# Designing an antibody Fv against RlpA

The target is the endolytic peptidoglycan transglycosylase RlpA.

Target sequence: MPLRHAARAALACLALAGSVPCAQAEVASWYGSGHRTANGERFAPDGLTAAHRSLPFGTRVRVTYGRRSVVVRINDRGPFIAGRAIDLSRGAARAIGLSGVGRVHLAILG

Starting design: VH: QVQLLQSGAELVRPGSSVKISCKASGYTLDDYLMHWVKQRPGQGLEWIGQISAFFDAAHYNGNFRDKATLTADKSSSTAYMHLSSLTSEDSAVYFCARAEGVDHPLDYWGQGTLVTVSA VL: DIQMTQSPASLSVSVGETVTITCRASENIRNALIWYQQKQGKSPQLLVYAASNLADGVPSRFSGSGSGTQYSLKINSLQSEDFGSYYCQHLGLLRFTFGAGTKLEIK

A model of the two together, with the target as the first chain:
């Protein structure tokens, strides 16, 4: 699956070398419920948070879907789904219009 | 307490349609995805689709795109599945089940609704 | 499309035996593997998620394992309430697929 997009992304990344590598567009989804996130917080579905497998908790990430972006704070672990890089809170998904699964660009802000 | 209560059994004729309800209680319908699953007698489970009441958006197994329509009513906390153009192959138990997110496990299931398509 | 091949289709066993059920995916699913239990005449219930995590209230005699394309559910010291059907599932990228199931019967 990603190999065909990797070829297109590699060509686009040469055009964008000054800021963010776009060679690896990421796949995102969302979740609307949970009791406690992996960093120990109570999950707030309308907050601006996300799950990621490896980024440090507290990392801020700009997530771009089409023409819309949202900044999320990593406070959870996952997704544990093949081919999925990030799982957005419901509030973050709403902010960018991601109602299901979609390709996004991730920019780590710190 | 979480409960998914489905509408009762249906006996219908070929070519007709049926609408199955799944009333959610003990949680906010908007916070979860609702899935529908088919099980023919003595057979396994087949995924039909999922709906988000929050986004008013549904996604389907391609085999069911022309068979099933999923809707949800936030005010009554009820999800619905409409099955059209029924044949004997549609005779099955249909389950609703919820998930915390798009690709999350189905953590609570309804009791099932038996649909029997008979001439 | 991801296909899930589950084996065996059925198994006759006695209380107290150890049972292993397998599920093979047609491609690497990176532990996005779920197990459900369905007792006779009941709805399925979540048993294992992410290949190896037990759902709340599931007895420790159940365990899930595997990686890549090969996954297993093991039941140590089978109890009478464990008889029924078991299904694996891949639920991801809106390509949701169940295995055909394994029926666990009293010998």
């Amino acid at each position: 699956m990603p190999l065909r997009h990797a070829a297109r992304a590699a060509l686009a990344c040469l055009a964008l070398a000054g800021s963010v590598p776009c060679a690896q567009a990421e796949v995102a989804s969302w979740y609307g419920s949970g009791h406690r996130t992996a960093n120990g917080e109570r999950f707030a579905p309308d907050g601006l948070t996300a799950a990621h497998r490896s980024l440090p908790f507290g990392t801020r990430v700009r997530v771009t879907y089409g023409r819309r972006s949202v900044v999320v704070r990593i406070n959870d672990r996952g997704p544990f789904i093949a081919g999925r890089a990030i799982d957005l809170s419901r509030g973050a998904a709403r902010a960018i219009g991601l109602s299901g699964v979609g390709r996004v660009h991730l920019a780590i802000l710190g | 307490q979480v409960q998914l209560l489905q509408s009762g059994a249906e006996l219908v004729r070929p070519g007709s349609s049926v609408k199955i309800s799944c009333k959610a209680s003990g949680y906010t319908l908007d916070d979860y995805l609702m899935h529908w699953v088919k099980q023919r007698p003595g057979q396994g489970l087949e995924w039909i689709g999922q709906i988000s009441a929050f986004f008013d958006a549904a996604h389907y197994n391609g085999n069911f795109r022309d068979k099933a329509t999923l809707t949800a009513d936030k005010s009554s906390s009820t999800a619905y599945m409409h099955l059209s153009s029924l044949t004997s192959e549609d005779s099955a138990v249909y389950f609703c089940a919820r998930a915390e997110g798009v690709d999350h496990p189905l953590d609570y299931w309804g009791q099932g609704t038996l649909v029997t398509v008979s001439a | 499309d991801i296909q899930m091949t589950q084996s065996p289709a059925s198994l006759s066993v006695s209380v107290g035996e150890t049972v292993t059920i397998t599920c093979r995916a047609s491609e690497n699913i990176r532990n996005a593997l779920i197990w459900y239990q369905q007792k006779q005449g009941k709805s399925p219930q979540l048993l294992v998620y992410a290949a190896s995590n037990l759902a709340d209230g599931v007895p420790s005699r159940f365990s899930g394992s595997g990686s890549g394309t090969q996954y297993s559910l093991k039941i140590n010291s089978l109890q009478s309430e464990d008889f029924g059907s078991y299904y694996c599932q891949h639920l991801g990228l809106l390509r949701f697929t169940f295995g055909a199931g394994t029926k666990l019967e009293i010998k």

All structures and binding effects here are computed predictions, not experimental findings. Numbering is sequential along each chain; H: and L: mark the binder's heavy and light chains, and target residues have no prefix.

## Methionine in place of H:Tyr32, leucine of H:Phe55, alanine of L:Leu91

Problem: Do these mutations reduce predicted binding?

Solution: Yes, sharply. In the starting design, H:Phe55 lies against Trp30, Ala93, Arg94, Leu98 and Ser99, H:Tyr32 hydrogen-bonds to Ser33, and L:Leu91 grazes Ile81. The variant cannot be placed reliably, but leucine may be too small for phenylalanine's broad patch.

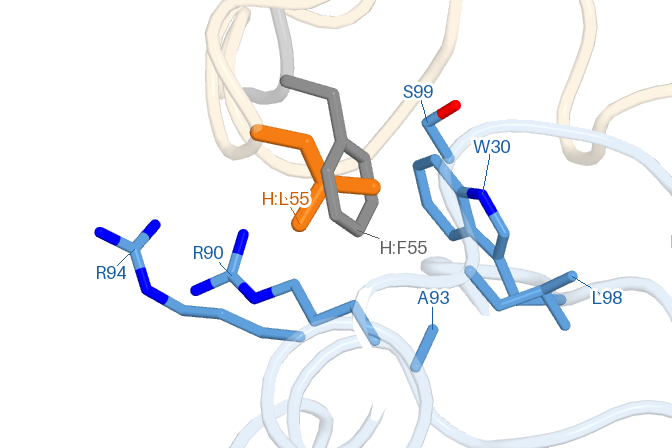
Leucine in place of H:Phe55 near Trp30 and Leu98, with the old side chain gray, the new orange and the target blue. Here and below, any dashes link polar atoms that lie close in one sampled model; the text goes by what most predictions agree on, which may be fewer bonds.

## Histidine in place of H:Tyr32, serine of H:Asp103

Problem: Would the binder bind better or worse?

Solution: Worse, by prediction. Histidine keeps the Ser33 contacts, but neutral serine loses aspartate's salt bridge to Arg84, the likelier cause.

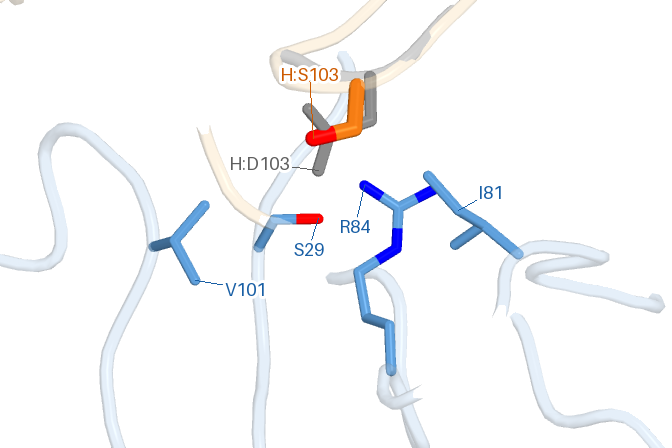
Serine in place of H:Asp103, near Ile81 and Arg84.

## Glutamate in place of H:Ser52, leucine of H:Phe54, proline of L:Leu94

Problem: Would this be a gain or a loss for binding?

Solution: A predicted loss. Glutamate adds hydrogen bonds to Trp30 and Gly100, but leucine loses Arg94, proline loses Val101, and H:His104 no longer bonds to Asp87. The new bonds apparently cannot compensate.

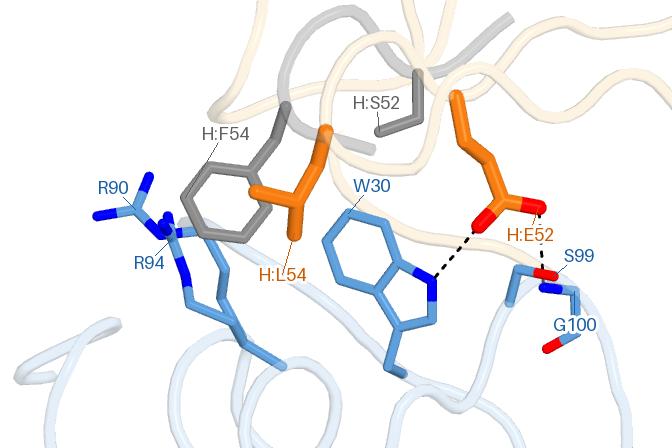
Glutamate in place of H:Ser52 and leucine of H:Phe54, near Trp30 and Arg94.

## Histidine in place of H:Asp31, tyrosine of H:Val102, tryptophan of L:Ala50

Problem: Is this variant better, worse or the same as the working design?

Solution: Far worse in predicted binding, with no dependable pose. H:Asp31 normally pairs with Arg90, H:Val102 fits against Ser29, Trp30 and Gly100, and L:Ala50 meets Phe80. The larger rings may not fit.

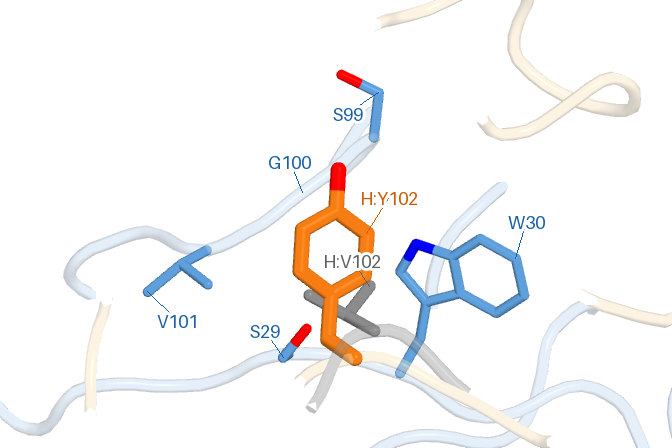
Tyrosine in place of H:Val102, near Trp30 and Gly100.

## Asparagine in place of H:Asp31, threonine of H:Leu33, lysine of H:Glu100, proline of H:Val102

Problem: Do these mutations reduce binding?

Solution: No, they are predicted to increase it, and this becomes the working design. Proline gives up a backbone bond to Trp30 but reaches Val101, while neighbouring H:Asp103 gains Ser29 and Val101. Its ring may hold the loop in a useful shape. Asparagine hydrogen-bonds to Arg90 instead of forming a salt bridge, threonine retains Trp30, and lysine keeps Gly32 but loses Ser33.

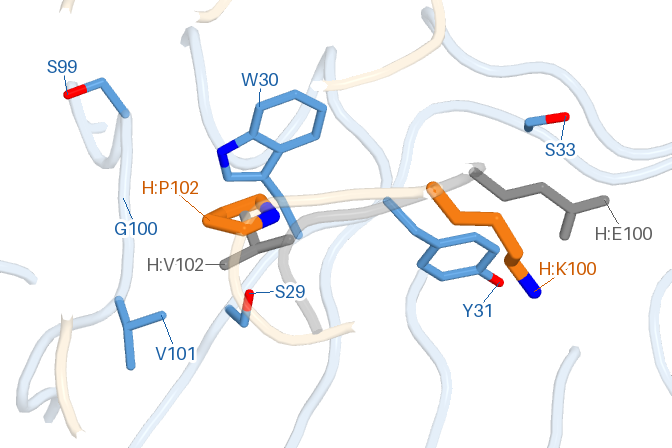
Proline in place of H:Val102 and lysine of H:Glu100, near Trp30, Ser33 and Val101.

## Leucine in place of H:Phe54, glycine of H:Pro102, serine of L:Asn31, valine of L:Ala32

Problem: Would binding be better or worse afterwards?

Solution: Much worse, as modelled, and the pose is uncertain. Glycine may loosen the loop at Trp30, but the mutations also remove the ring against Arg90 and Arg94 and alter two residues near Ile81.

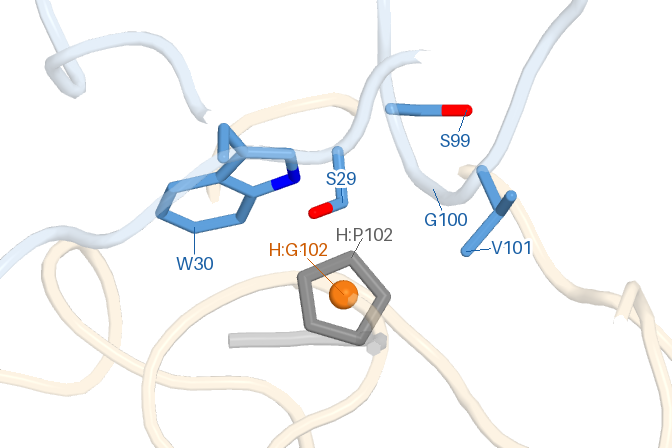
Glycine in place of H:Pro102, near Trp30 and Val101.

## Glutamine in place of H:Phe54, serine of H:Lys100, tyrosine of H:Asp103, phenylalanine of L:Ala32

Problem: Is this a gain or a loss?

Solution: A large predicted loss. No trustworthy pose shows what becomes of the contacts with Arg90, Arg94 and Gly32. Tyrosine cannot form the Arg84 salt bridge, and phenylalanine may crowd Ile81.

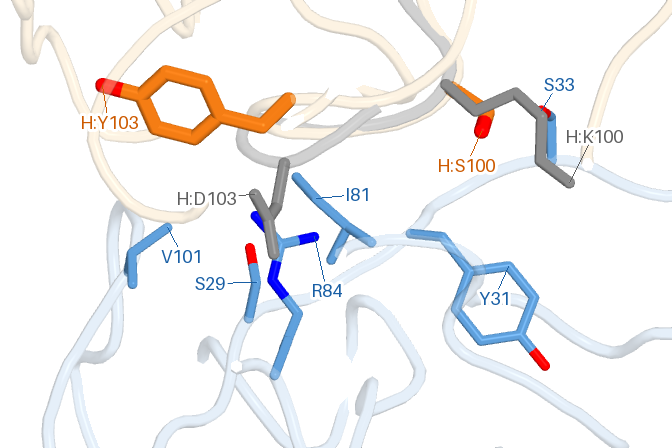
Tyrosine in place of H:Asp103 and serine of H:Lys100, near Arg84 and Ser33.

## Leucine in place of H:Pro102, lysine of L:Arg30

Problem: Is this better than the working design, worse or the same?

Solution: Worse, by computation. Leucine restores the Trp30 backbone bond that proline cannot donate, but loses Val101, and H:Asp103 leaves Ser29. Lysine loses the backbone bond to Ala82, so either mutation could be responsible.

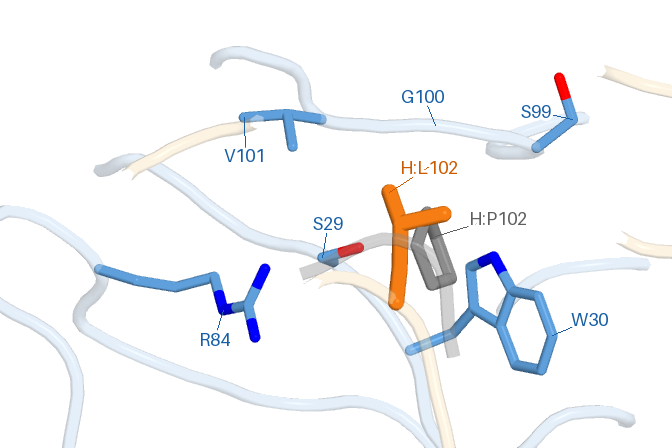
Leucine in place of H:Pro102, near Ser29, Trp30 and Val101.

## Serine in place of H:Gly101, leucine of L:Arg30, glycine of L:Ala50

Problem: Does this combination reduce binding?

Solution: Yes, it is expected to. Serine gains a hydrogen bond to Arg84, but leucine only brushes Ala82, and glycine lacks the methyl group that meets Phe80. H:Lys100 also loses its Gly32 bond.

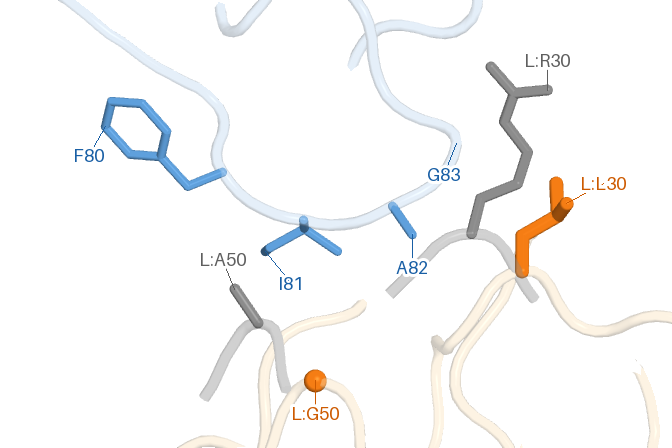
Leucine in place of L:Arg30 and glycine of L:Ala50, near Phe80 and Ala82.

## Asparagine in place of L:Arg30, isoleucine of L:Leu93

Problem: Would this variant bind better or worse?

Solution: Better, by prediction, and both mutations carry forward. Asparagine keeps the Ala82 backbone bond, isoleucine keeps the hydrophobic contacts with Val27 and Val101, and L:Gly92 loses a bond to Arg84. These contacts do not explain the improvement.

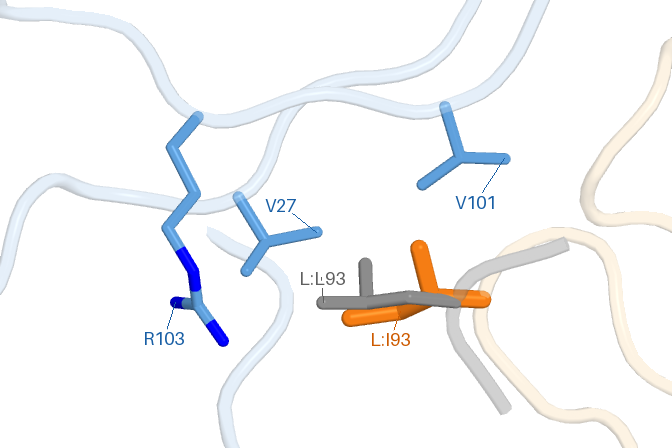
Isoleucine in place of L:Leu93, near Val27 and Val101.

## Tyrosine in place of H:Asn31, asparagine of H:Tyr32 and of L:Leu94

Problem: Would these mutations be a gain or a loss?

Solution: A predicted gain, and all three join the working design. Tyrosine trades a hydrogen bond to Arg90 for packing across Gly32, Pro45 and Arg90, a surface that may suit a flat ring. H:Asn32 still bonds to Ser33, L:Asn94 adds a bond to the Val101 backbone, and H:Asp30 gains a salt bridge with Arg90.

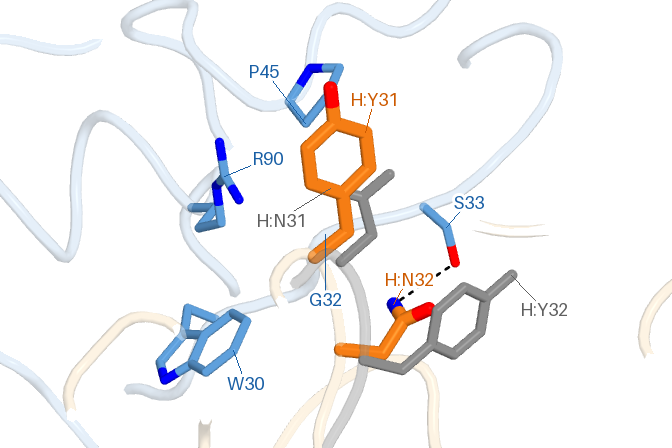
Tyrosine in place of H:Asn31 and asparagine of H:Tyr32, near Ser33, Pro45 and Arg90.

## Serine in place of H:His59 and of H:Lys100

Problem: Is binding better, worse or the same?

Solution: Far worse, as modelled. H:Ser100 adds hydrogen bonds to Gly32 and Ser33, and H:Ser59 loses only faint contacts. The cost may lie elsewhere: H:Asp30 loses its salt bridge, H:Tyr31 leaves Gly32, and H:Pro102 leaves Val101.

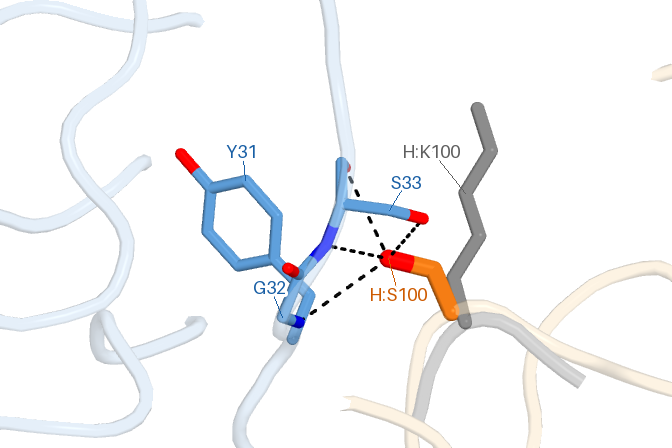
Serine in place of H:Lys100, near Gly32 and Ser33.

## Phenylalanine in place of H:Tyr31, isoleucine of H:Thr33, glutamine of H:Phe54, arginine of H:Lys100

Problem: Do these mutations weaken binding?

Solution: Yes, in the prediction. All four positions keep their partners, while glutamine adds a bond to Arg90 and arginine reaches the target's Tyr31 and Ser33. The contacts leave the decline unexplained.

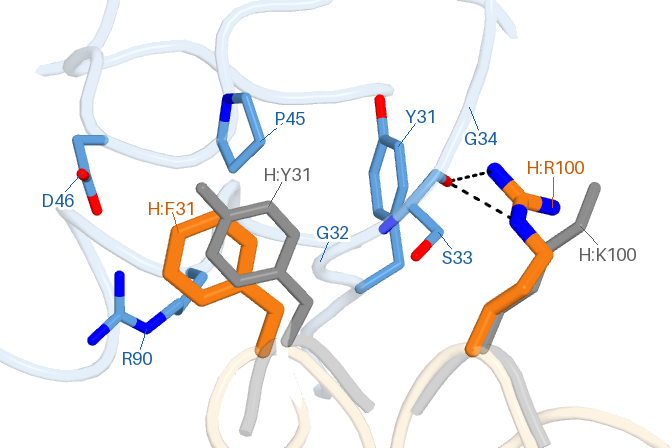
Phenylalanine in place of H:Tyr31 and arginine of H:Lys100, near Ser33, Pro45 and Arg90.

## Aspartate in place of H:Thr28 and of H:Tyr31, glutamate of H:Lys100, serine of H:Asp103

Problem: Would the binder fare better or worse?

Solution: Far worse, by computation. H:Asp31 pairs with Arg90, but H:Asp30 stops doing so and the tyrosine packing disappears. Serine reduces the Arg84 salt bridge to a hydrogen bond. Glutamate keeps the Gly32 backbone bond, and H:Asp28 makes no lasting contact.

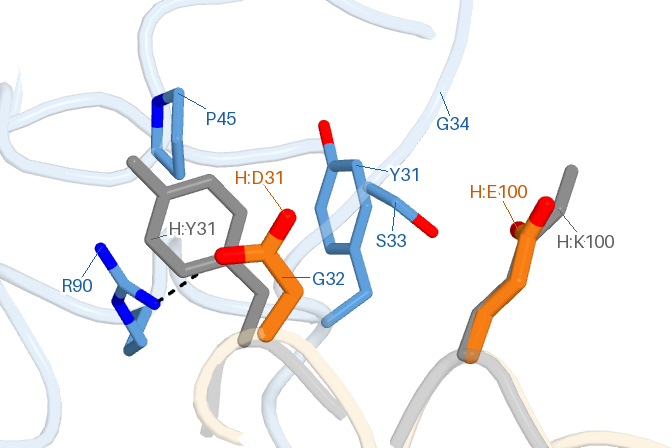
Aspartate in place of H:Tyr31 and glutamate of H:Lys100, near Gly32 and Arg90.

## Arginine in place of H:Pro102, threonine of H:Asp103

Problem: Is this pair a gain or a loss?

Solution: A large predicted loss, with no reliable placement. Arginine may be too long for proline's site at Trp30, and it adds positive charge just as Arg84 loses its acidic partner.

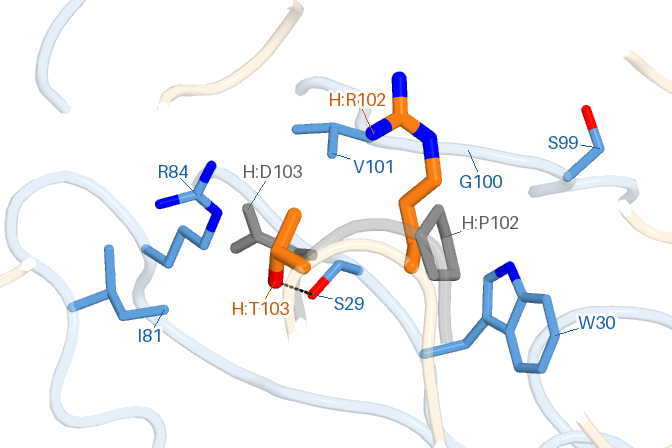
Arginine in place of H:Pro102 and threonine of H:Asp103, near Trp30 and Arg84.

## Leucine in place of H:Asp30, aspartate of H:Thr33, phenylalanine of H:Asp103

Problem: Does this variant beat, trail or match the working design?

Solution: It trails far behind in predicted binding. The salt bridges to Arg90 and Arg84 both vanish, and H:Asp33 scarcely reaches Trp30, whose ring is probably a poor neighbour for a carboxylate.

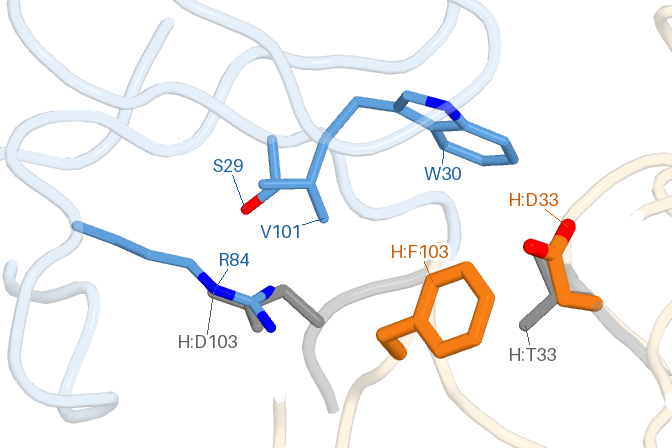
Phenylalanine in place of H:Asp103 and aspartate of H:Thr33, near Arg84 and Trp30.

## Histidine in place of H:Asn32, threonine of H:Pro102, leucine of L:Asn94

Problem: Do these mutations reduce predicted binding?

Solution: Yes, greatly. Histidine retains Ser33, and threonine bonds to Trp30 and Gly100 but loses Val101. Leucine drops the bond to Val101's backbone. Fit around Val101 may matter more than the added bonds.

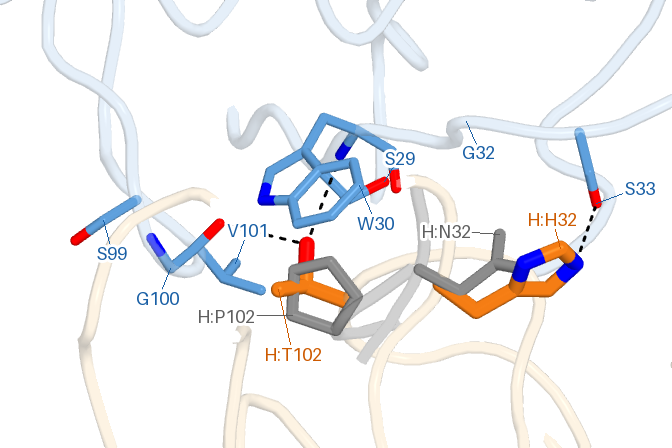
Threonine in place of H:Pro102 and histidine of H:Asn32, near Trp30, Ser33 and Val101.

## What the target wants from a binder

The best design combines the mutation sets that introduce H:Pro102, L:Ile93 and H:Tyr31, and is predicted to bind far better than the start.

Final design: VH: QVQLLQSGAELVRPGSSVKISCKASGYTLDYNTMHWVKQRPGQGLEWIGQISAFFDAAHYNGNFRDKATLTADKSSSTAYMHLSSLTSEDSAVYFCARAKGPDHPLDYWGQGTLVTVSA VL: DIQMTQSPASLSVSVGETVTITCRASENINNALIWYQQKQGKSPQLLVYAASNLADGVPSRFSGSGSGTQYSLKINSLQSEDFGSYYCQHLGINRFTFGAGTKLEIK

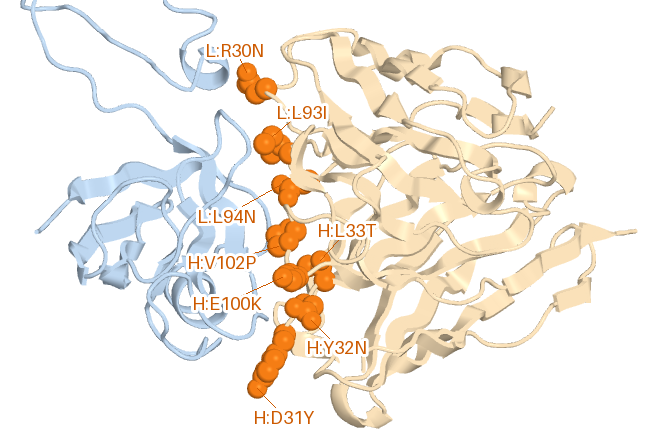
The final complex, with the target pale blue, the binder pale orange and side chains that differ from the start as orange spheres.

The predictions favor acidic partners for two target arginines: H:Asp103 for Arg84 and H:Asp30 for Arg90. They favor compact H:Pro102 against Trp30 and Val101, with aromatic H:Tyr31, H:Phe54 and H:Phe55 covering the surface around Pro45, Arg90, Arg94 and Trp30. On the light chain, they favor small L:Ala32 and L:Ala50 at Ile81 and Phe80, hydrophobic L:Ile93 at Val101, and hydrogen bonds from L:Asn30 and L:Asn94 to the target backbone.

They argue against replacing H:Asp103, H:Pro102 or either phenylalanine, and against trading packing or salt bridges merely for more hydrogen bonds. Since every variant combines mutations, each preference at a single position remains an inference.